# Fitting a helical minibinder to RimM

A phenylalanine ends the chain of RimM, a ribosome maturation factor, here from Chromatiales. Its aromatic ring sits at one edge of a site built from strands and loops, which an 87-residue minibinder is modelled to cover.

Target sequence: MTDERRVVLGRVGGLYGVRGWVKLWSFTDPLENLLDYAELELNRDGRWEKVRMAEGRRQNEALVARFEGCSDRDQAARFVGAELAVERDRLPAPAEGEYYWADLVGLRVITTEGVELGVVENMMATGANDVMVVKGERERLLPFLPGRYVNEVDLAGGRIVVDWDPDF

Starting binder: GEEAERLIRRFAEILEEFRRGEPVGDILIELFEEIGIELNERLSEALRRARNRRSLLQLVATILEIYEDEVSEENREIVRRLIEEIR

Structure prediction before any mutation:
Amino acid sequence: MTDERRVVLGRVGGLYGVRGWVKLWSFTDPLENLLDYAELELNRDGRWEKVRMAEGRRQNEALVARFEGCSDRDQAARFVGAELAVERDRLPAPAEGEYYWADLVGLRVITTEGVELGVVENMMATGANDVMVVKGERERLLPFLPGRYVNEVDLAGGRIVVDWDPDF
Amino acid sequence: GEEAERLIRRFAEILEEFRRGEPVGDILIELFEEIGIELNERLSEALRRARNRRSLLQLVATILEIYEDEVSEENREIVRRLIEEIR
Repeated sequence: MTDERRVVLGRVGGLYGVRGWVKLWSFTDPLENLLDYAELELNRDGRWEKVRMAEGRRQNEALVARFEGCSDRDQAARFVGAELAVERDRLPAPAEGEYYWADLVGLRVITTEGVELGVVENMMATGANDVMVVKGERERLLPFLPGRYVNEVDLAGGRIVVDWDPDF
Repeated sequence: GEEAERLIRRFAEILEEFRRGEPVGDILIELFEEIGIELNERLSEALRRARNRRSLLQLVATILEIYEDEVSEENREIVRRLIEEIR
């Protein structure tokens, strides 16, 4: 499966000015959180290298940044299109009751009555609450609603306990 | 109310069409829009691909549950009634 050691948080979109700055597409929420990482891993053509954020700021609805050692357009051009990632353990703790999707994928899903429904294969965004795609004897789409239908998320034990009718 | 009863009856008719083998995905998407639920493409496609009653009802229940608090108070009662109809 995927290497959980890296989580992609953004991508270099294009050049900004002539002094080594680039535009960043951030996948974090809020978008500015990408700028909080002083060190990142950058993937160029399948090769990962470490880079350091020298400067960064929000510019209207975009992010602009400059990597350490990058001071002109020729140097910056080498980063265009590159993915930016960090190791999973560098992600901040989620807010109480919130979870990274990466942490939920692979967990066993068990009802409050002890019926095993399968494992979380994927998560689905909806614009409202998220949906767990649970793969077992059959595929189930379950609402990820902690406190309502999700009674427990036990990351250490590798399971999610749901209050859900197994006959659905 | 009268609108809720109409939508409940329409839902029952859709399930009967599904039992007879009729494609109901687009009709369900329209029903959801009437109650204030606008589905993304992935959920819409999942509805179109449902092949059996259990999978369809599970998906419908999930949609109703995740959107219950996003709809107007009037439509929230309809959502609750539809959930009860499925159970």

All structures and binding effects here are computed, and only experiments could confirm them.

Each step mutates the working design, the best binder so far, and is compared with it. Residues numbered up to 87 belong to the binder, and those from 124 upward belong to the target.

## Helix 4 across the central strands

Problem: What do R54E, I66N and E68W do to helix 4?

Solution: Predicted binding is weaker. The variant has no reliable placement, so only the old contacts offer clues. Arg54 lies against the target's Arg138 and Phe168, Ile66 nestles among Thr126, Asn129, Val131 and Pro143, and Glu68 forms a salt bridge with Arg148. Polar asparagine may suit the largely nonpolar pocket poorly.

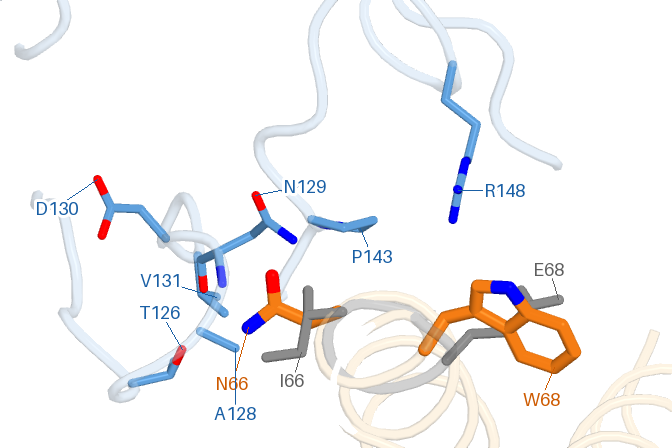
I66N and E68W overlaid on the earlier pose near Asn129, Val131 and Arg148, with old side chains gray, new ones orange and target residues blue. These views use one predicted model apiece and draw its polar contacts as dashes; the text counts only contacts that most of the models share.

Problem: How do T62V, I66T and R87V fare?

Solution: They are predicted to weaken binding, and the pose becomes uncertain. Thr62 contacts Val131 and Leu141 through Pro143, and hydrogen-bonds to the Leu141 backbone. Valine keeps its shape but lacks the hydroxyl, while threonine at 66 brings polarity into the pocket. Either could matter. Arg87 only grazes Tyr149.

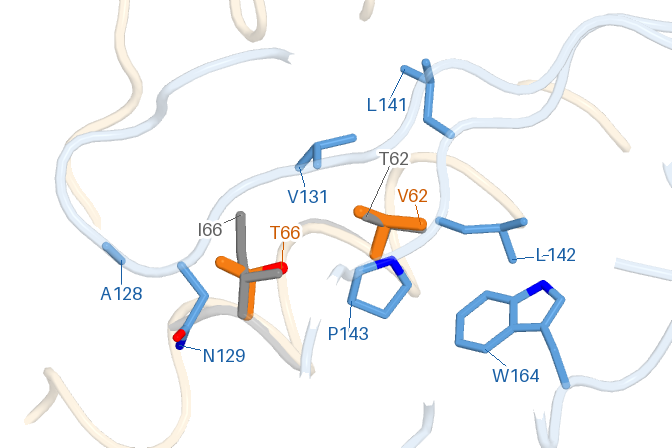
I66T and T62V overlaid on the earlier pose beside Asn129, Val131, Leu141 and Pro143.

Problem: What follows from L43M, A61L and E65D?

Solution: The design is inferior by the score, with no dependable pose. In the working design, Leu43 rests on Met124 and Thr126, Ala61 hardly reaches Phe168, and Glu65 hydrogen-bonds to Tyr149. Aspartate may be too short for that bond, though the three changes cannot be separated.

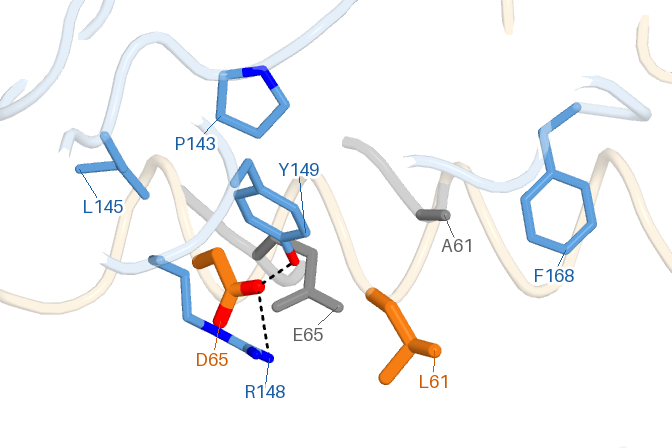
E65D and A61L with the target's Arg148, Tyr149 and Phe168.

## Around the target's C-terminal tail

Problem: What is the effect of Q58L, Y67F and I86M?

Solution: The modelled interaction gets weaker, and the binder's position is unclear. Gln58 hydrogen-bonds to the Leu141 backbone, Tyr67 to the Thr126 backbone, and Ile86 leans on Phe168. The mutations remove two polar groups and reshape a nonpolar one, leaving the cause open.

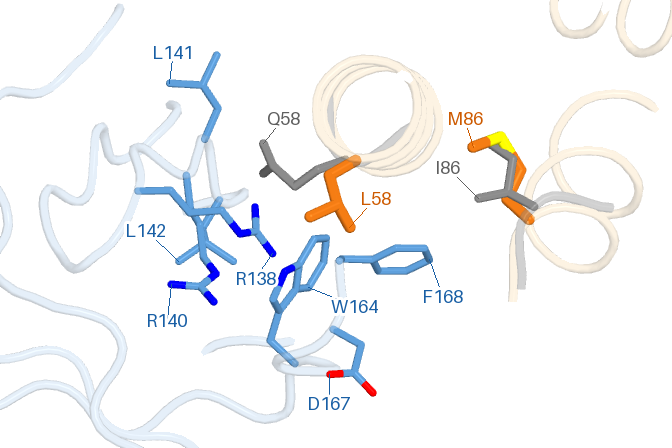
Q58L and I86M overlaid on the earlier pose near Arg140, Leu141 and Phe168.

Problem: What happens with two leucines, R54L and Q58L?

Solution: The pair is predicted to be damaging, and no convincing complex emerges. Both original residues touch Phe168, but they also bond to target backbone, Arg54 at Asp167 and Gln58 at Leu141. Leucine side chains cannot hydrogen-bond, so this patch may need more than nonpolar contact.

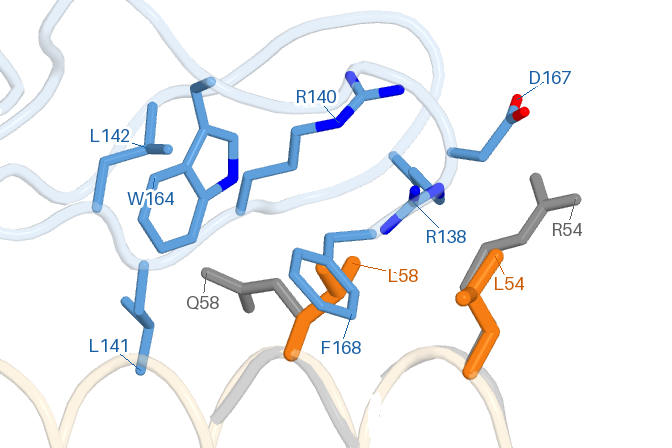
Q58L and R54L overlaid on the earlier pose among Arg138, Leu141, Asp167 and Phe168.

Problem: How does the binder respond to L43A, R54E and D69E?

Solution: Predicted binding is weaker, without a trustworthy pose. Glutamate at 54 would remove the like-charge pairing with Arg138, but it would also put an acid beside Asp167. Alanine offers Met124 less surface than Leu43 does, and lengthening Asp69 could disturb its salt bridge with Arg148.

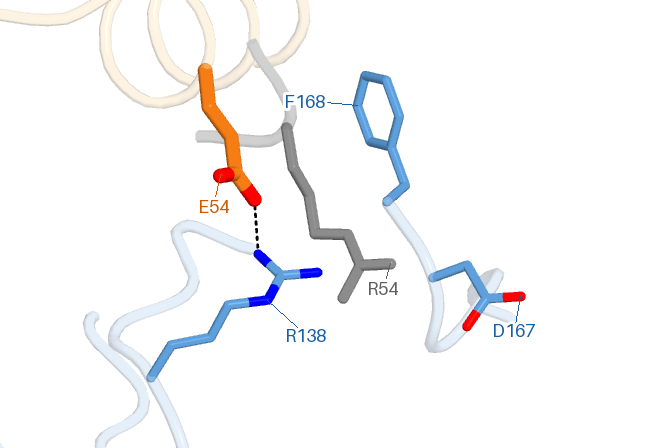
R54E beside the target's Arg138, Asp167 and Phe168.

Problem: What comes of A61L with E65W?

Solution: They are predicted to strengthen binding, and both enter the working design. Leu61 lies against Trp164 and Phe168, where alanine barely reached the latter. Trp65 keeps a hydrogen bond to Tyr149 and adds contact with Pro143 and Trp164. Better coverage of the aromatic patch is a plausible reason. A61L also appeared in step 3, so its companions evidently matter.

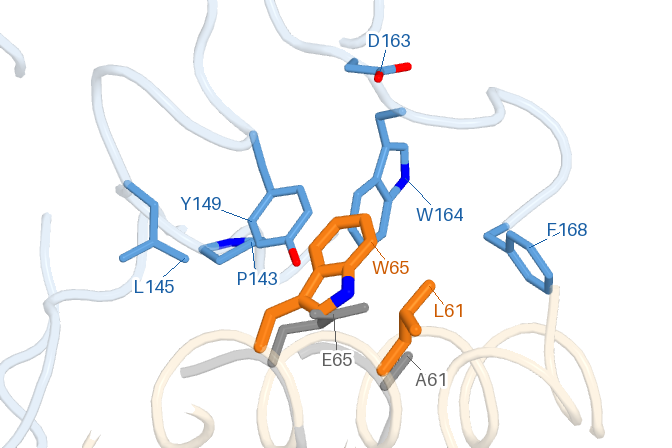
E65W and A61L with Pro143, Tyr149, Trp164 and Phe168.

## The two ends of helix 4

Problem: Where do L57H, Y67I and E70T take the design?

Solution: The modelled interaction gets much weaker, and the pose is unresolved. Leu57 only brushes Phe168, while Tyr67 and Glu70 cover Ala128. Isoleucine has neither the ring nor the hydroxyl that Tyr67 presents to the Thr126 loop. That may contribute, but nothing isolates it.

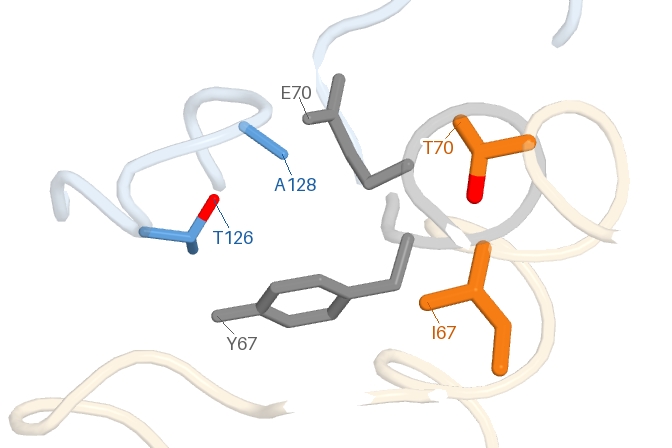
Y67I and E70T near the target's Thr126 and Ala128.

Problem: What about R54K, L59N and E70H?

Solution: The variant is superior by the score, and all three mutations are kept. Lys54 retains the Asp167 backbone bond and Phe168 contact but no longer crowds Arg138, which may ease repulsion. Asn59 scarcely touches Leu141, where leucine sat against it, and His70 takes over the Ala128 contact.

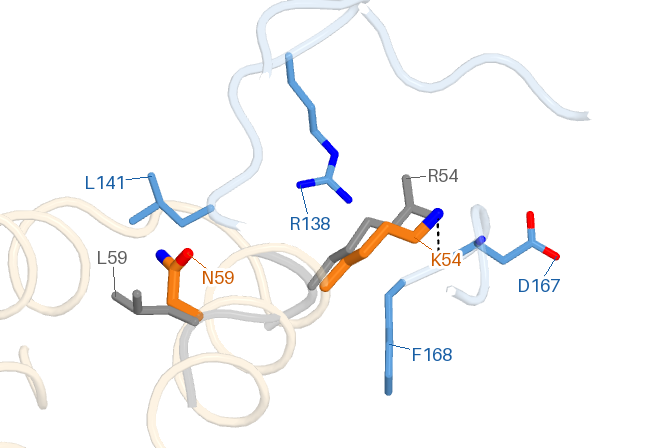
R54K and L59N with Arg138, Leu141, Asp167 and Phe168.

Problem: What do L43V, I66F and E68S change?

Solution: Predicted binding is far weaker, with no credible placement. A phenyl ring may be too large for the space Ile66 fills beside Val131 and Pro143. Valine also shortens the side chain facing Met124, and serine cannot form Glu68's salt bridge with Arg148.

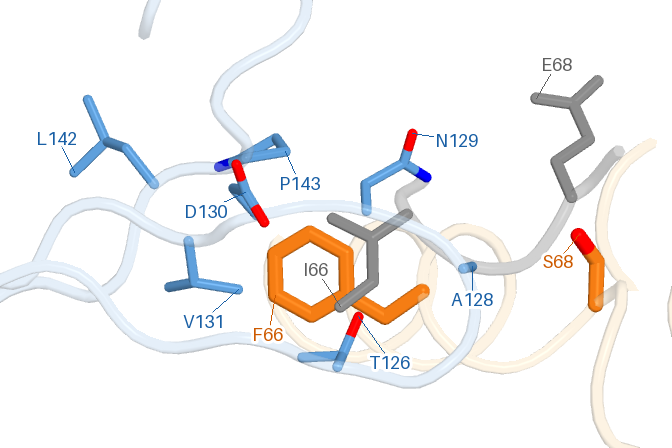
I66F and E68S with the target's Thr126, Asn129, Val131 and Pro143.

Problem: How does the reversal W65E fare alongside I66V?

Solution: The pair is predicted to be advantageous and is carried forward. Glu65 gives up Trp164 but forms a salt bridge with Arg148 and a hydrogen bond with Tyr149. Val66 loses Val131 while keeping its other neighbors and its backbone bond to Asn129. Thr62 gains contact with Val131, and Gln58 now bonds to the Asp165 backbone, suggesting that the helix settles slightly differently.

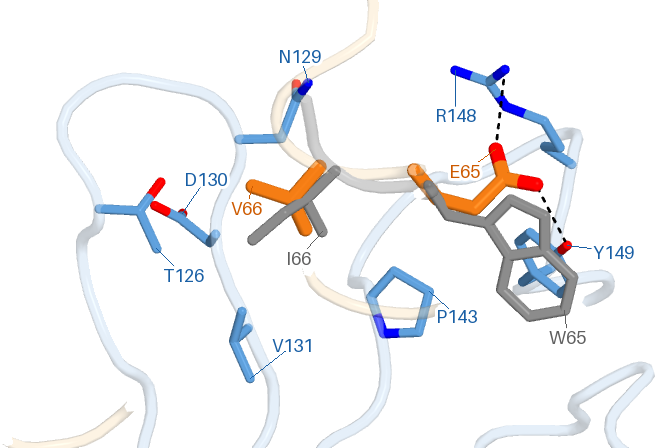
I66V and W65E with Asn129, Val131, Pro143, Arg148 and Tyr149.

## Along the stretch from Met124 to Asn129

Problem: What results from shortening three side chains with L43A, Q58N and E65D?

Solution: The design is far inferior by the score, and its pose is doubtful. Leu43 meets Met124, Gln58 now bonds to Arg138 and the Asp165 backbone, and Glu65 engages Arg148 and Tyr149. Asparagine and aspartate preserve the chemistry, but with one carbon fewer they may fall short of these partners.

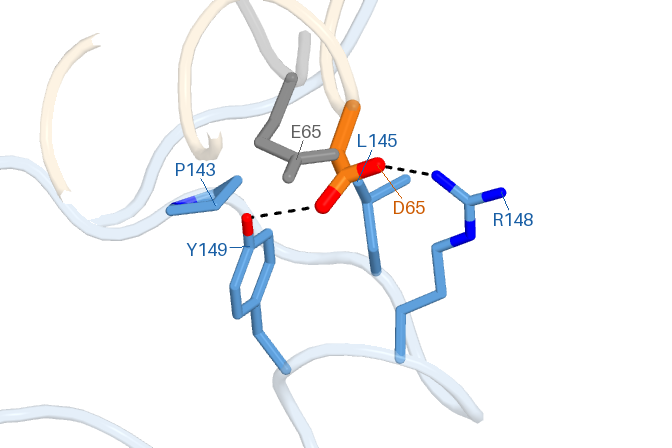
E65D beside the target's Pro143, Arg148 and Tyr149.

Problem: What if Q58N is paired with L43E?

Solution: The combination is predicted to be severely damaging, and no firm pose appears. Glutamate would set a charge against nonpolar Met124. Asparagine again may lack the reach of Gln58, which touches Trp164 and Phe168 as well as its polar partners.

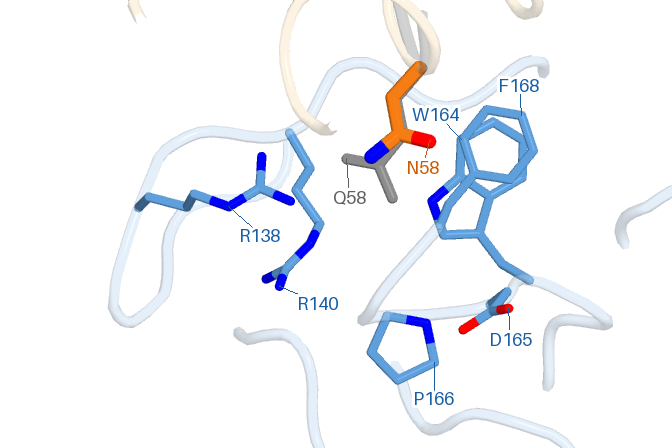
Q58N overlaid on the earlier pose among Arg138, Trp164, Asp165 and Phe168.

Problem: What do R42D and V66F do?

Solution: They are predicted to weaken binding sharply, leaving the placement uncertain. Arg42 in helix 3 lies on Met124 and forms a salt bridge with Glu139, which aspartate would probably repel. Phenylalanine may again overfill the pocket at 66.

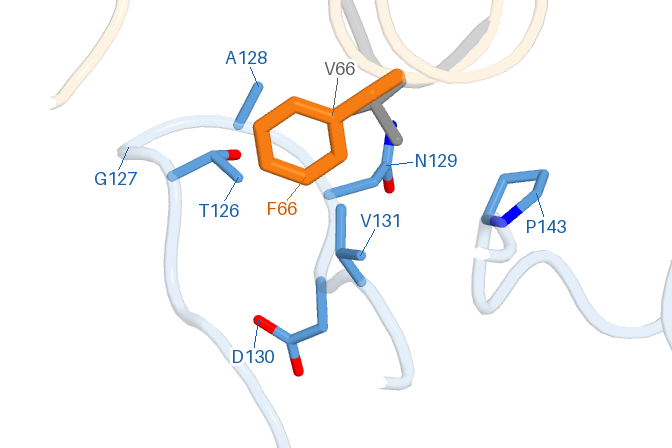
V66F overlaid on the earlier pose near Thr126, Asn129, Val131 and Pro143.

Problem: How do S55E, Y67F and E68I play out?

Solution: Predicted binding is stronger, and all three are adopted. Phe67 still covers Thr126 and Ala128 without the hydrogen bond. Ile68 gives up the Arg148 salt bridge and has no steady contact, while Glu55, like serine, barely meets Arg138. Leu43 regains Thr126, but Lys54 loses its Asp167 backbone bond and Glu65 leaves Pro143. These contacts do not readily explain the gain.

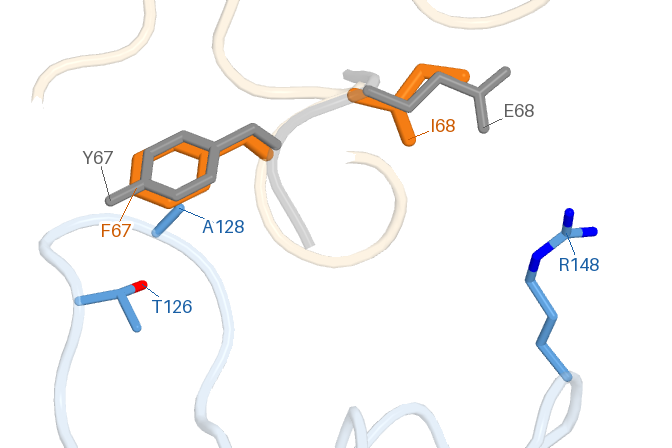
Y67F and E68I with the target's Thr126, Ala128 and Arg148.

## The interface as a whole

That variant is the best overall, with a confidently modelled interface and far stronger predicted binding than the start. It carries R54K, S55E, L59N, A61L, I66V, Y67F, E68I and E70H.

Final binder: GEEAERLIRRFAEILEEFRRGEPVGDILIELFEEIGIELNERLSEALRRARNRKELLQNVLTILEVFIDHVSEENREIVRRLIEEIR

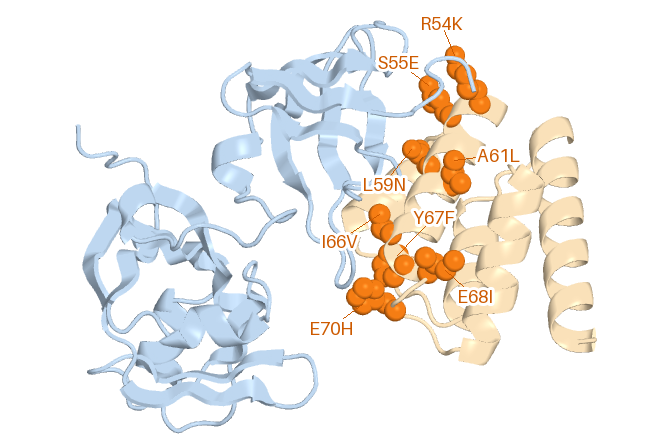
The final complex, with the target pale blue, the binder pale orange and side chains that differ from the start as orange spheres.

Because mutations always came in groups, the preferences are inferences. The predictions favor nonpolar cover for the target's Trp164 and Phe168, centered on binder Leu61, with Leu57 and Ile86 also meeting Phe168. Thr62 holds the middle against Leu141 through Pro143. Position 66 suits a compact, branched nonpolar residue such as valine or isoleucine. Position 67 appears to need a ring over Thr126 and Ala128, with the hydroxyl optional.

The favored polar residues are long: Gln58 for Arg138 and the Asp165 backbone, Glu65 for Arg148 and Tyr149, and Lys54 beside Asp167. On helix 3, Leu43 covers Met124 while Arg42 pairs with Glu139. The salt bridge from position 68 appears dispensable.

The predictions argue against replacing Leu43 or Gln58, putting a polar residue or phenylalanine at 66, shortening Glu65 to aspartate, and placing an acid at 42 or 54.